Ranking minibinder variants against a Barnesiella helix-turn-helix protein

Target sequence: MTIMTIEELSKKACEIRKKKGLSQYNIWKQGMNFGTVIAIESGKNVNLNNFLKYCEIVGIDVTLEEKE

Starting binder sequence: STVKNTLRRRVESKDGKEIVVEFEFEYDPGKKIKEKDLEKVGDSLPATLKLLKELVDDKKEIKEVIKDFDNFLNSLEKIREAQ

Backbone model:
């Protein structure tokens, strides 16, 4: 599946968080500002390092694929 | 014999009216605060922000509400840890 937008990315990341039974509070306790968690899950244009940290906390692997 | 912790912040609506944003957490000091109770407090912010964004234009005021909420939630966590 190809993700093309920040909205699609945030929707998928949020779905994974929920599937794993993690709350936004759990992510906050790991050191991420609550506003940042909300912004990531709302499809806002957030700092990439913050998104990657969110993924690390939730347990999401982020990879890049080369197109032909 | 319960303790009530309250965050209140006054913000100006799009209409120029004053709205009060309020979060509260009430607990019995004779009982241990559960992590789940604070999870519920934390998870209440998104719904409040959705409403607030409909009523308030000033993004700076919304950021201040979020900052206040972080401090509020941190203070509740410190109370729980001290038990």
């Amino acid at each position: 599946m190809t993700i093309m937008t920040i909205e699609e990315l945030s929707k998928k990341a949020c779905e994974i968080r929920k599937k794993k039974g993690l709350s936004q509070y759990n992510i906050w306790k790991q050191g991420m500002n609550f506003g940042t968690v909300i912004a990531i899950e709302s499809g806002k244009n957030v700092n990439l390092n913050n998104f990657l940290k969110y993924c690390e906390i939730v347990g999401i692997d982020v990879t890049l694929e080369e197109k032909e | 014999s319960t303790v009530k912790n309250t965050l209140r912040r006054r913000v100006e609506s799009k209409d120029g009216k004053e709205i009060v944003v309020e979060f509260e957490f009430e607990y019995d000091p004779g009982k241990k605060i559960k992590e789940k109770d604070l999870e519920k407090v934390g998870d209440s912010l998104p719904a409040t922000l959705k409403l607030l964004k409909e009523l308030v234009d000033d993004k700076k005021e919304i950021k201040e509400v979020i900052k206040d909420f972080d401090n509020f939630l941190n203070s509740l966590e410190k109370i729980r840890e001290a038990q």

The target is a helix-turn-helix domain-containing protein from Barnesiella, possibly a single domain of it. Its site is mostly helical and offers aromatic Y25, W28 and F34, aliphatic V37 and I38, small G35, polar Q24 and N26, and positively charged K29, with S23 and N33 in loops. The binder, an 83-residue minibinder, faces this site with two helices.

All structures and binding effects here are computed, so experiments might show something different. Each trial makes substitutions in the binder and compares the result with the reference, the best design so far.

Trial 1. What does L73M do in the binder's second helix, where leucine rests against target Y25, W28 and F34?

Prediction: The variant comes out ahead and becomes the reference. Methionine touches the same rings, and its longer, flexible chain may fit them more comfortably. Binder E39 also moves its hydrogen bond from target N26 to S23, and binder K53 no longer lies near the like charge of target K44.

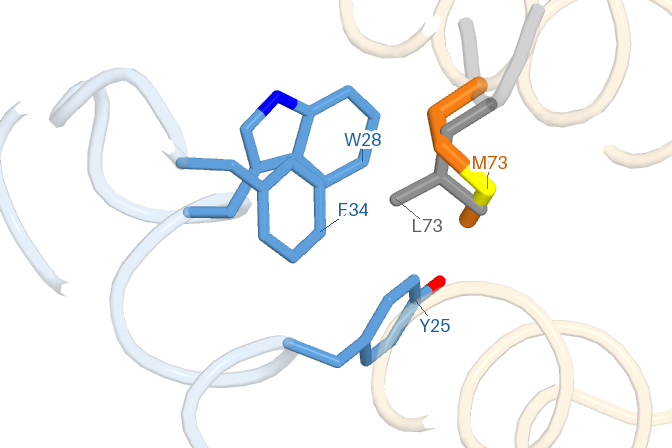
L73M, with the old side chain gray, the new one orange, and target Y25, W28 and F34 blue. Dashes in these pictures mark polar contacts in a single prediction; a bond that most other predictions lack is treated as absent in the text.

Trial 2. How does the same exchange fare in the first helix, where L45M replaces a leucine lying against target F34 and I38?

Prediction: It comes out behind, and L45 stays. Methionine only grazes those residues, so branched leucine seems to fill this spot better.

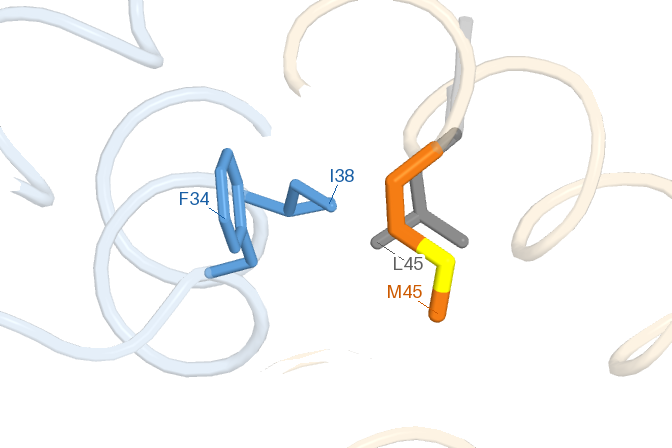
L45M beside target F34 and I38.

Trial 3. Binder E39 touches target S23 and Y25 and hydrogen-bonds to the serine, binder D43 bonds to the backbone of target Y25, and binder L49 brushes target I38. What follows from E39Y, D43L and L49Q together?

Prediction: The combination falls far behind, with no reliable placement on the target. Losing two hydrogen-bonding carboxylates is a plausible cause, though no substitution is isolated.

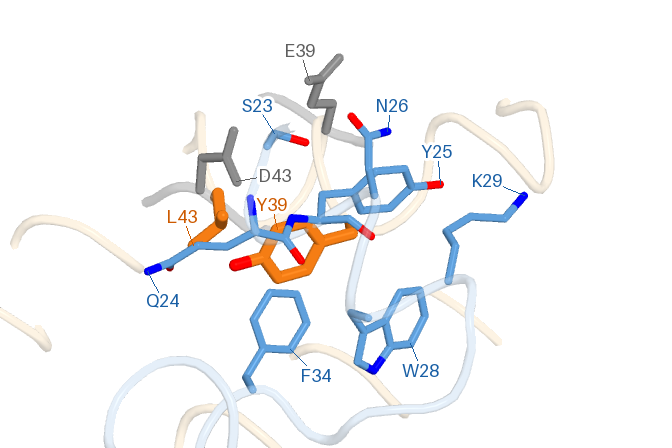
E39Y and D43L laid onto the reference pose, near target S23, Q24, Y25 and N26.

Trial 4. Binder D70 hydrogen-bonds to target W28 and the backbone of target F34, and touches N33 between them. What happens with D70G?

Prediction: Glycine comes out behind. It makes only faint contact with target W28 and F34, and binder E35 loses its salt bridge to target K29. The loss of the aspartate's hydrogen bonds probably contributes.

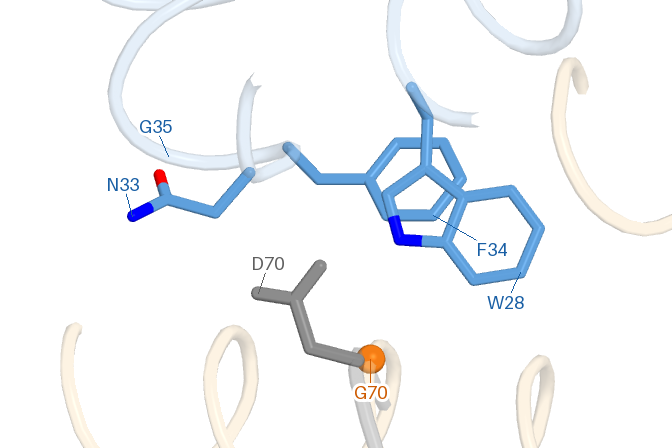
D70G with target W28, N33, F34 and G35.

Trial 5. Binder I66, in the second helix, just reaches target G35. How does I66A compare?

Prediction: Alanine comes out ahead and joins M73 in the reference. Its contact with target G35 remains faint, while binder P46 now meets target I38. A smaller side chain may let the helices settle more easily onto the target.

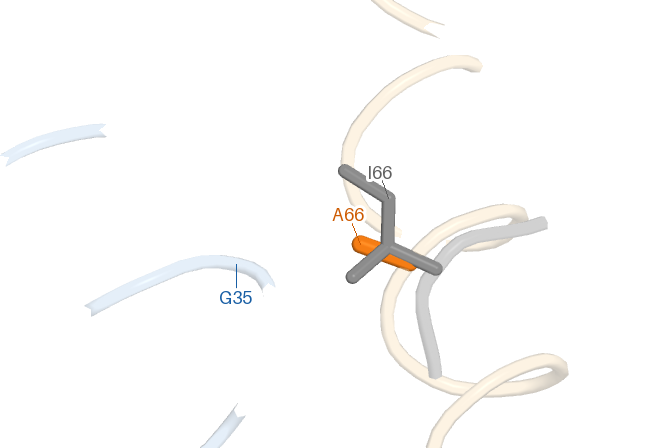
I66A opposite target G35.

Trial 6. What is the effect of E39W, where the glutamate lies against target S23 and Y25?

Prediction: This variant ends up far behind, and its bound position is uncertain. A bulky indole probably suits this polar edge of the site less well than a flexible carboxylate.

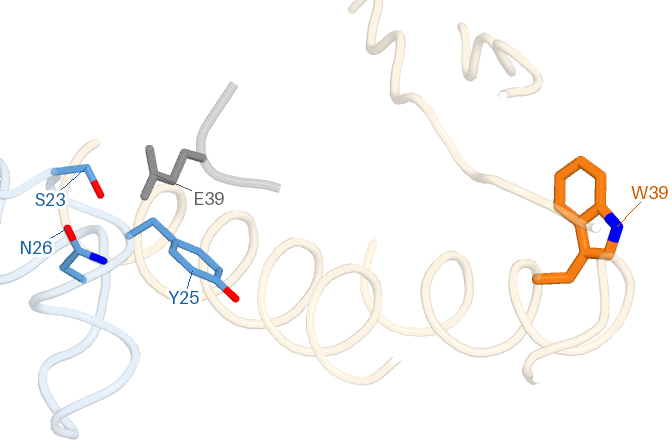
E39W laid onto the reference pose, near target S23, Y25 and N26.

Trial 7. Binder L45 touches target F34 and I38, while binder K50 and L51 have no consistent partner on the target. What do L45M, K50R and L51E do together?

Prediction: They come out about level with the reference and are not kept. Methionine touches target F34 but loses I38, while binder D43 gains hydrogen bonds to the backbone of target Q24 and Y25. These may offset the cost that L45M showed alone, although the reference has also changed since then.

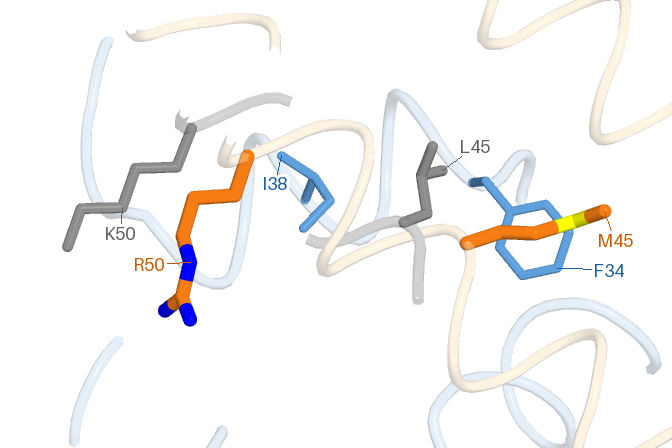
L45M and K50R with target F34 and I38.

Trial 8. Binder E35 leans on target Y25 and forms a salt bridge with target K29. How does E35L fare?

Prediction: Leucine lands far behind, without a dependable bound arrangement. It cannot pair with lysine, which suggests that an acidic side chain is useful near this positive charge.

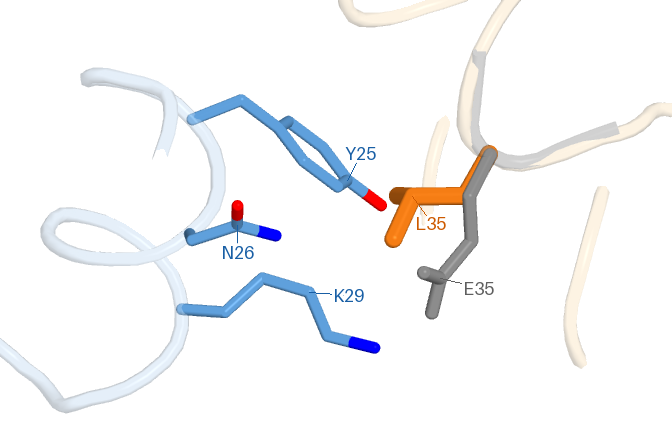
E35L laid onto the reference pose, near target Y25, N26 and K29.

Trial 9. Binder R80 sits near target K29, and both are positive. What does R80V do?

Prediction: The variant comes out far behind and cannot be placed with confidence. Removing a repulsion might be expected to help, so the contacts do not explain this. Arginine may support the binder's own structure.

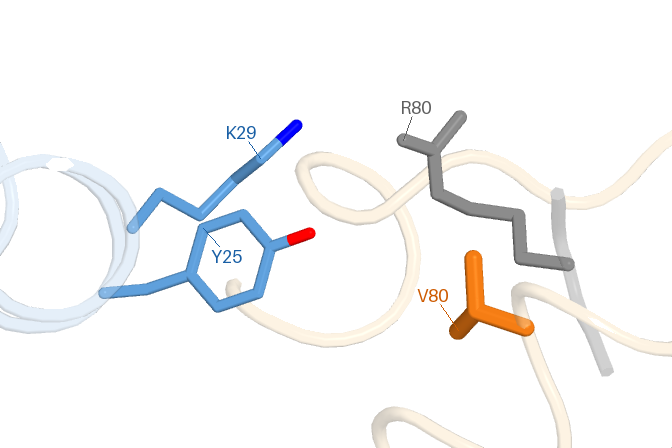
R80V laid onto the reference pose, near target Y25 and K29.

Trial 10. Binder F69 rests on target F34. What happens when F69Y adds a hydroxyl to its ring?

Prediction: Tyrosine falls far behind. It still touches target F34, and binder E77 gains packing against target Y25, so the contacts offer no clear cause. One possibility is that the hydroxyl is crowded or buried without a partner.

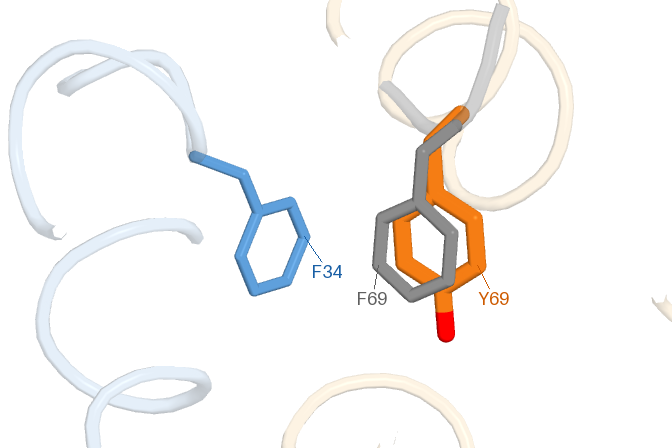
F69Y next to target F34.

Trial 11. Binder E77 hydrogen-bonds to target Y25, touches target W28 and forms a salt bridge with target K29. How does E77L compare?

Prediction: It is far behind, with no trustworthy model of the complex. Leucine can supply neither the hydrogen bond nor the charge pair, which probably help to position the second helix.

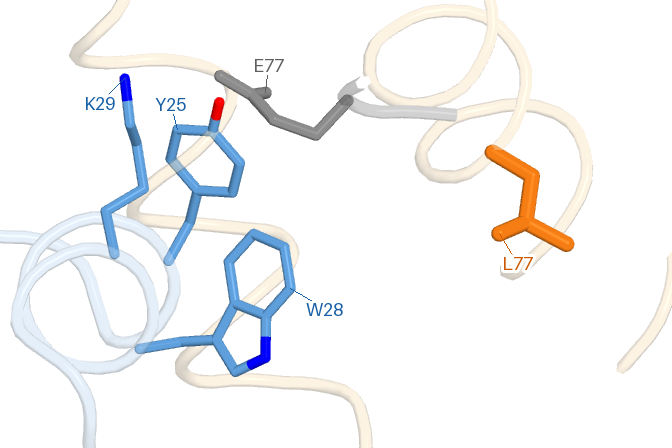
E77L laid onto the reference pose, near target Y25, W28 and K29.

Trial 12. What comes of D70I, replacing the aspartate that touches target N33 and bonds to target W28 and the F34 backbone?

Prediction: Isoleucine comes out far behind, and its placement is unresolved. Together with the glycine result, this suggests that the position needs a hydrogen-bond acceptor, for which nonpolar bulk is no substitute.

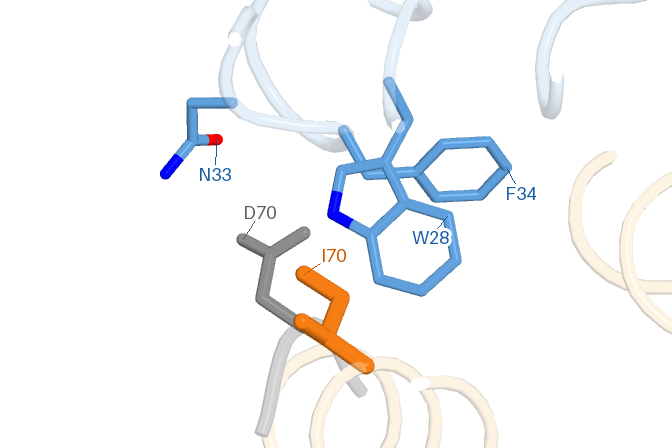
D70I laid onto the reference pose, near target W28, N33 and F34.

Trial 13. Binder E39 touches target S23 and Y25, binder P46 meets target I38, and binder M73 lies against target Y25, W28 and F34. What do E39T, P46Y and M73W do together?

Prediction: The set finishes far behind, with no settled binding geometry. Tryptophan may crowd the target's rings, but either of the other substitutions could be responsible.

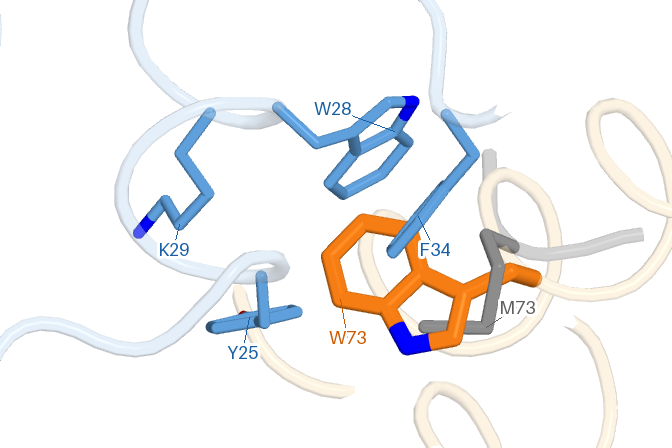
M73W laid onto the reference pose, near target Y25, W28, K29 and F34.

Trial 14. Binder E35 pairs with target K29, binder E39 touches target S23 and Y25, and binder A66 grazes target G35. How do E35R, E39D and A66G fare?

Prediction: They come out far behind, and the complex is poorly defined. Arginine could repel target K29, aspartate shortens the reach, and glycine can loosen a helix. These effects cannot be separated here.

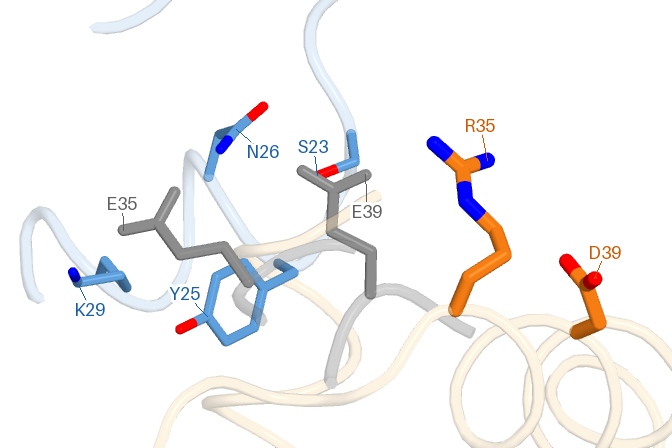
E39D and E35R laid onto the reference pose, near target S23, Y25, N26 and K29.

Trial 15. What does A66Y do where alanine only brushes target G35?

Prediction: Tyrosine comes out behind, although it makes fuller contact with target G35. Alanine has now outranked both isoleucine and tyrosine, so bulk here may hinder the fit elsewhere.

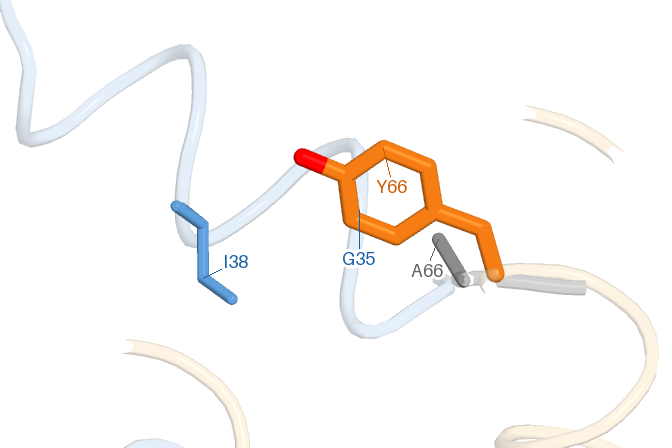
A66Y with target G35 and I38.

Trial 16. Binder P46 touches target I38, binder F69 touches target F34, and binder D70 bonds to target W28 and the F34 backbone. What follows from P46F, F69I and D70E?

Prediction: This variant comes out far ahead, and all three substitutions enter the reference. Binder F46 spreads across target Q24, W28, F34, V37 and I38. Binder I69 still meets target F34, and binder E70 keeps the aspartate's hydrogen bonds while also resting against that phenylalanine. Elsewhere, binder D43 bonds to the backbone of target Y25 and binder K50 reaches target I38, while binder L45 leaves that isoleucine and binder E35 loses its salt bridge.

The new ring probably covers nonpolar surface that proline left open, and removing proline may steady the first helix. Still, the gain belongs to the set, since none of the three is tested alone.

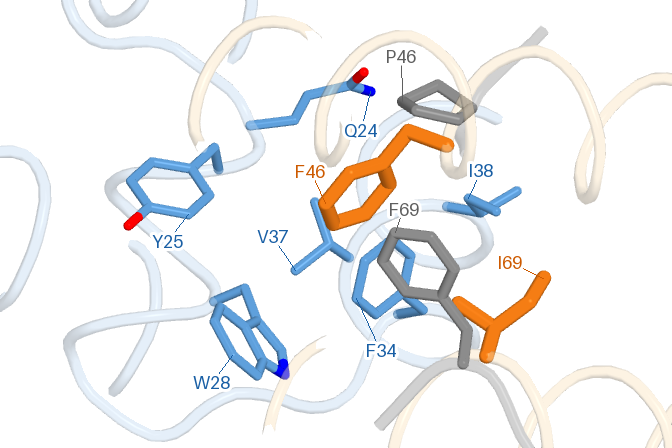
P46F and F69I, with the earlier binder laid onto the variant's pose, beside target Q24, Y25, W28, F34, V37 and I38.

Trial 17. Binder E39 touches target S23 and Y25 and hydrogen-bonds to the serine. What happens when E39D keeps the charge on a shorter chain?

Prediction: Aspartate comes out behind. It keeps the hydrogen bond and the contact with target Y25 but no longer packs against target S23. Length appears to matter as well as charge.

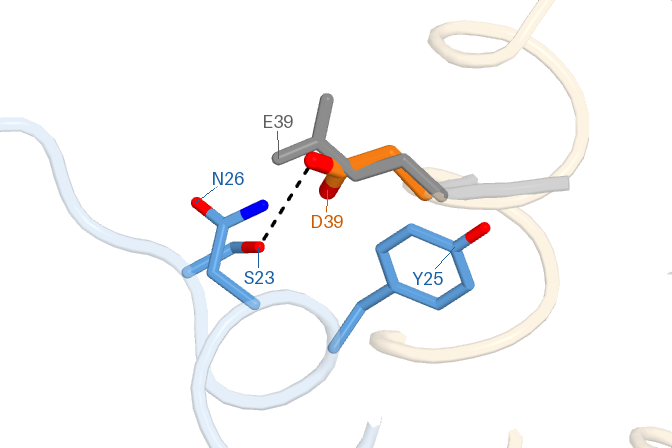
E39D with target S23, Y25 and N26.

Trial 18. Binder G42 skims target Y25 and F34, binder K50 touches target I38, and binder M73 meets target Y25, W28 and F34. How do G42V, K50V and M73Y compare?

Prediction: Together they drop far behind, with no convincing bound position. Valine at 42 or tyrosine at 73 may be too large for the space, and valine is a modest helix former, but the cause is not isolated.

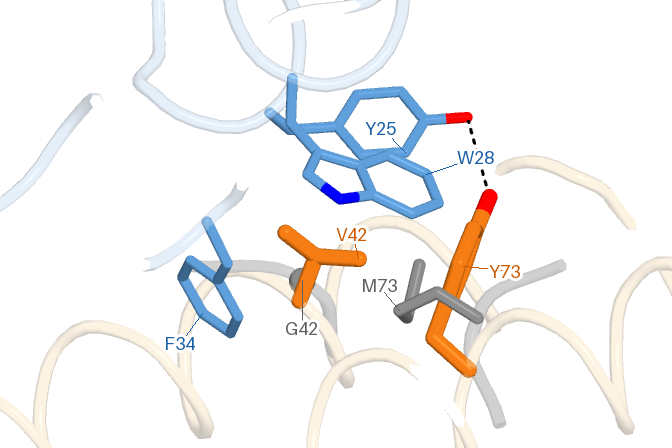
M73Y and G42V with target Y25, W28 and F34.

Trial 19. Binder F46 covers target Q24, W28, F34, V37 and I38, binder M73 lies against the target's aromatic rings, and binder N74 grazes target W28. What do F46M, M73L and N74K do?

Prediction: The variant comes out far behind. Binder M46 loses target W28, although binder K74 now touches it, binder L73 keeps methionine's partners, and binder E35 regains its salt bridge. Losing the ring at 46 and returning to the leucine that ranked lower in trial 1 may both contribute.

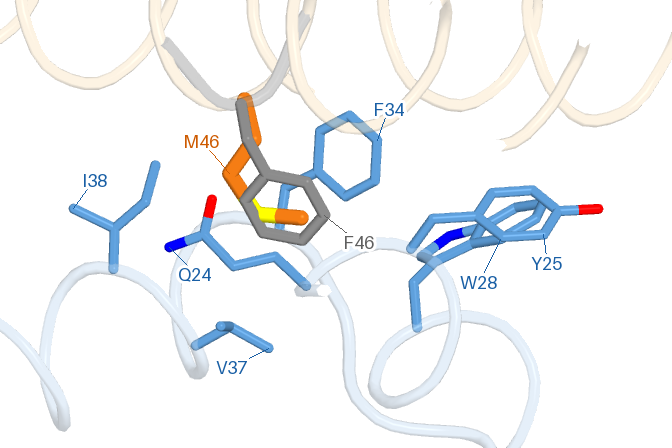
F46M with target Q24, Y25, W28, F34, V37 and I38.

The best design overall is that of trial 16, which carries P46F, I66A, F69I, D70E and L73M and comes out far ahead of the start in the prediction.

Final binder sequence: STVKNTLRRRVESKDGKEIVVEFEFEYDPGKKIKEKDLEKVGDSLFATLKLLKELVDDKKEIKEVAKDIENFMNSLEKIREAQ

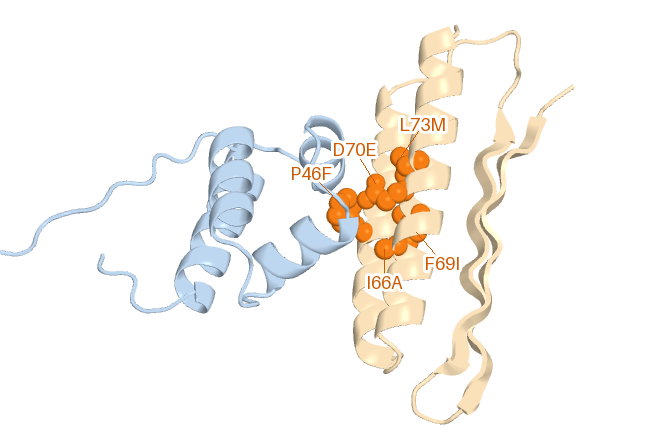
The whole final complex, with the target pale blue, the binder pale orange, and side chains that differ from the start as orange spheres.

The predictions favor a binder with a fitted nonpolar core over target Y25, W28, F34 and I38. On the binder, that means methionine at 73, leucine at 45 and a small alanine at 66, plus phenylalanine at 46 and isoleucine at 69, which are supported only as a set with glutamate at 70.

Around that core they favor acidic side chains: binder E39 by target S23, binder D43 at the backbone of target Y25, binder E70 between target W28 and the F34 backbone, and binder E77 between target Y25 and K29. They also favor keeping binder E35, although its salt bridge is absent from the best design, and binder R80, despite the like charge nearby. They disfavor nonpolar replacements at binder positions 35, 70, 77 and 80, glycine at 70, an aromatic or shortened side chain at 39, bulk at 66, and tyrosine at 69.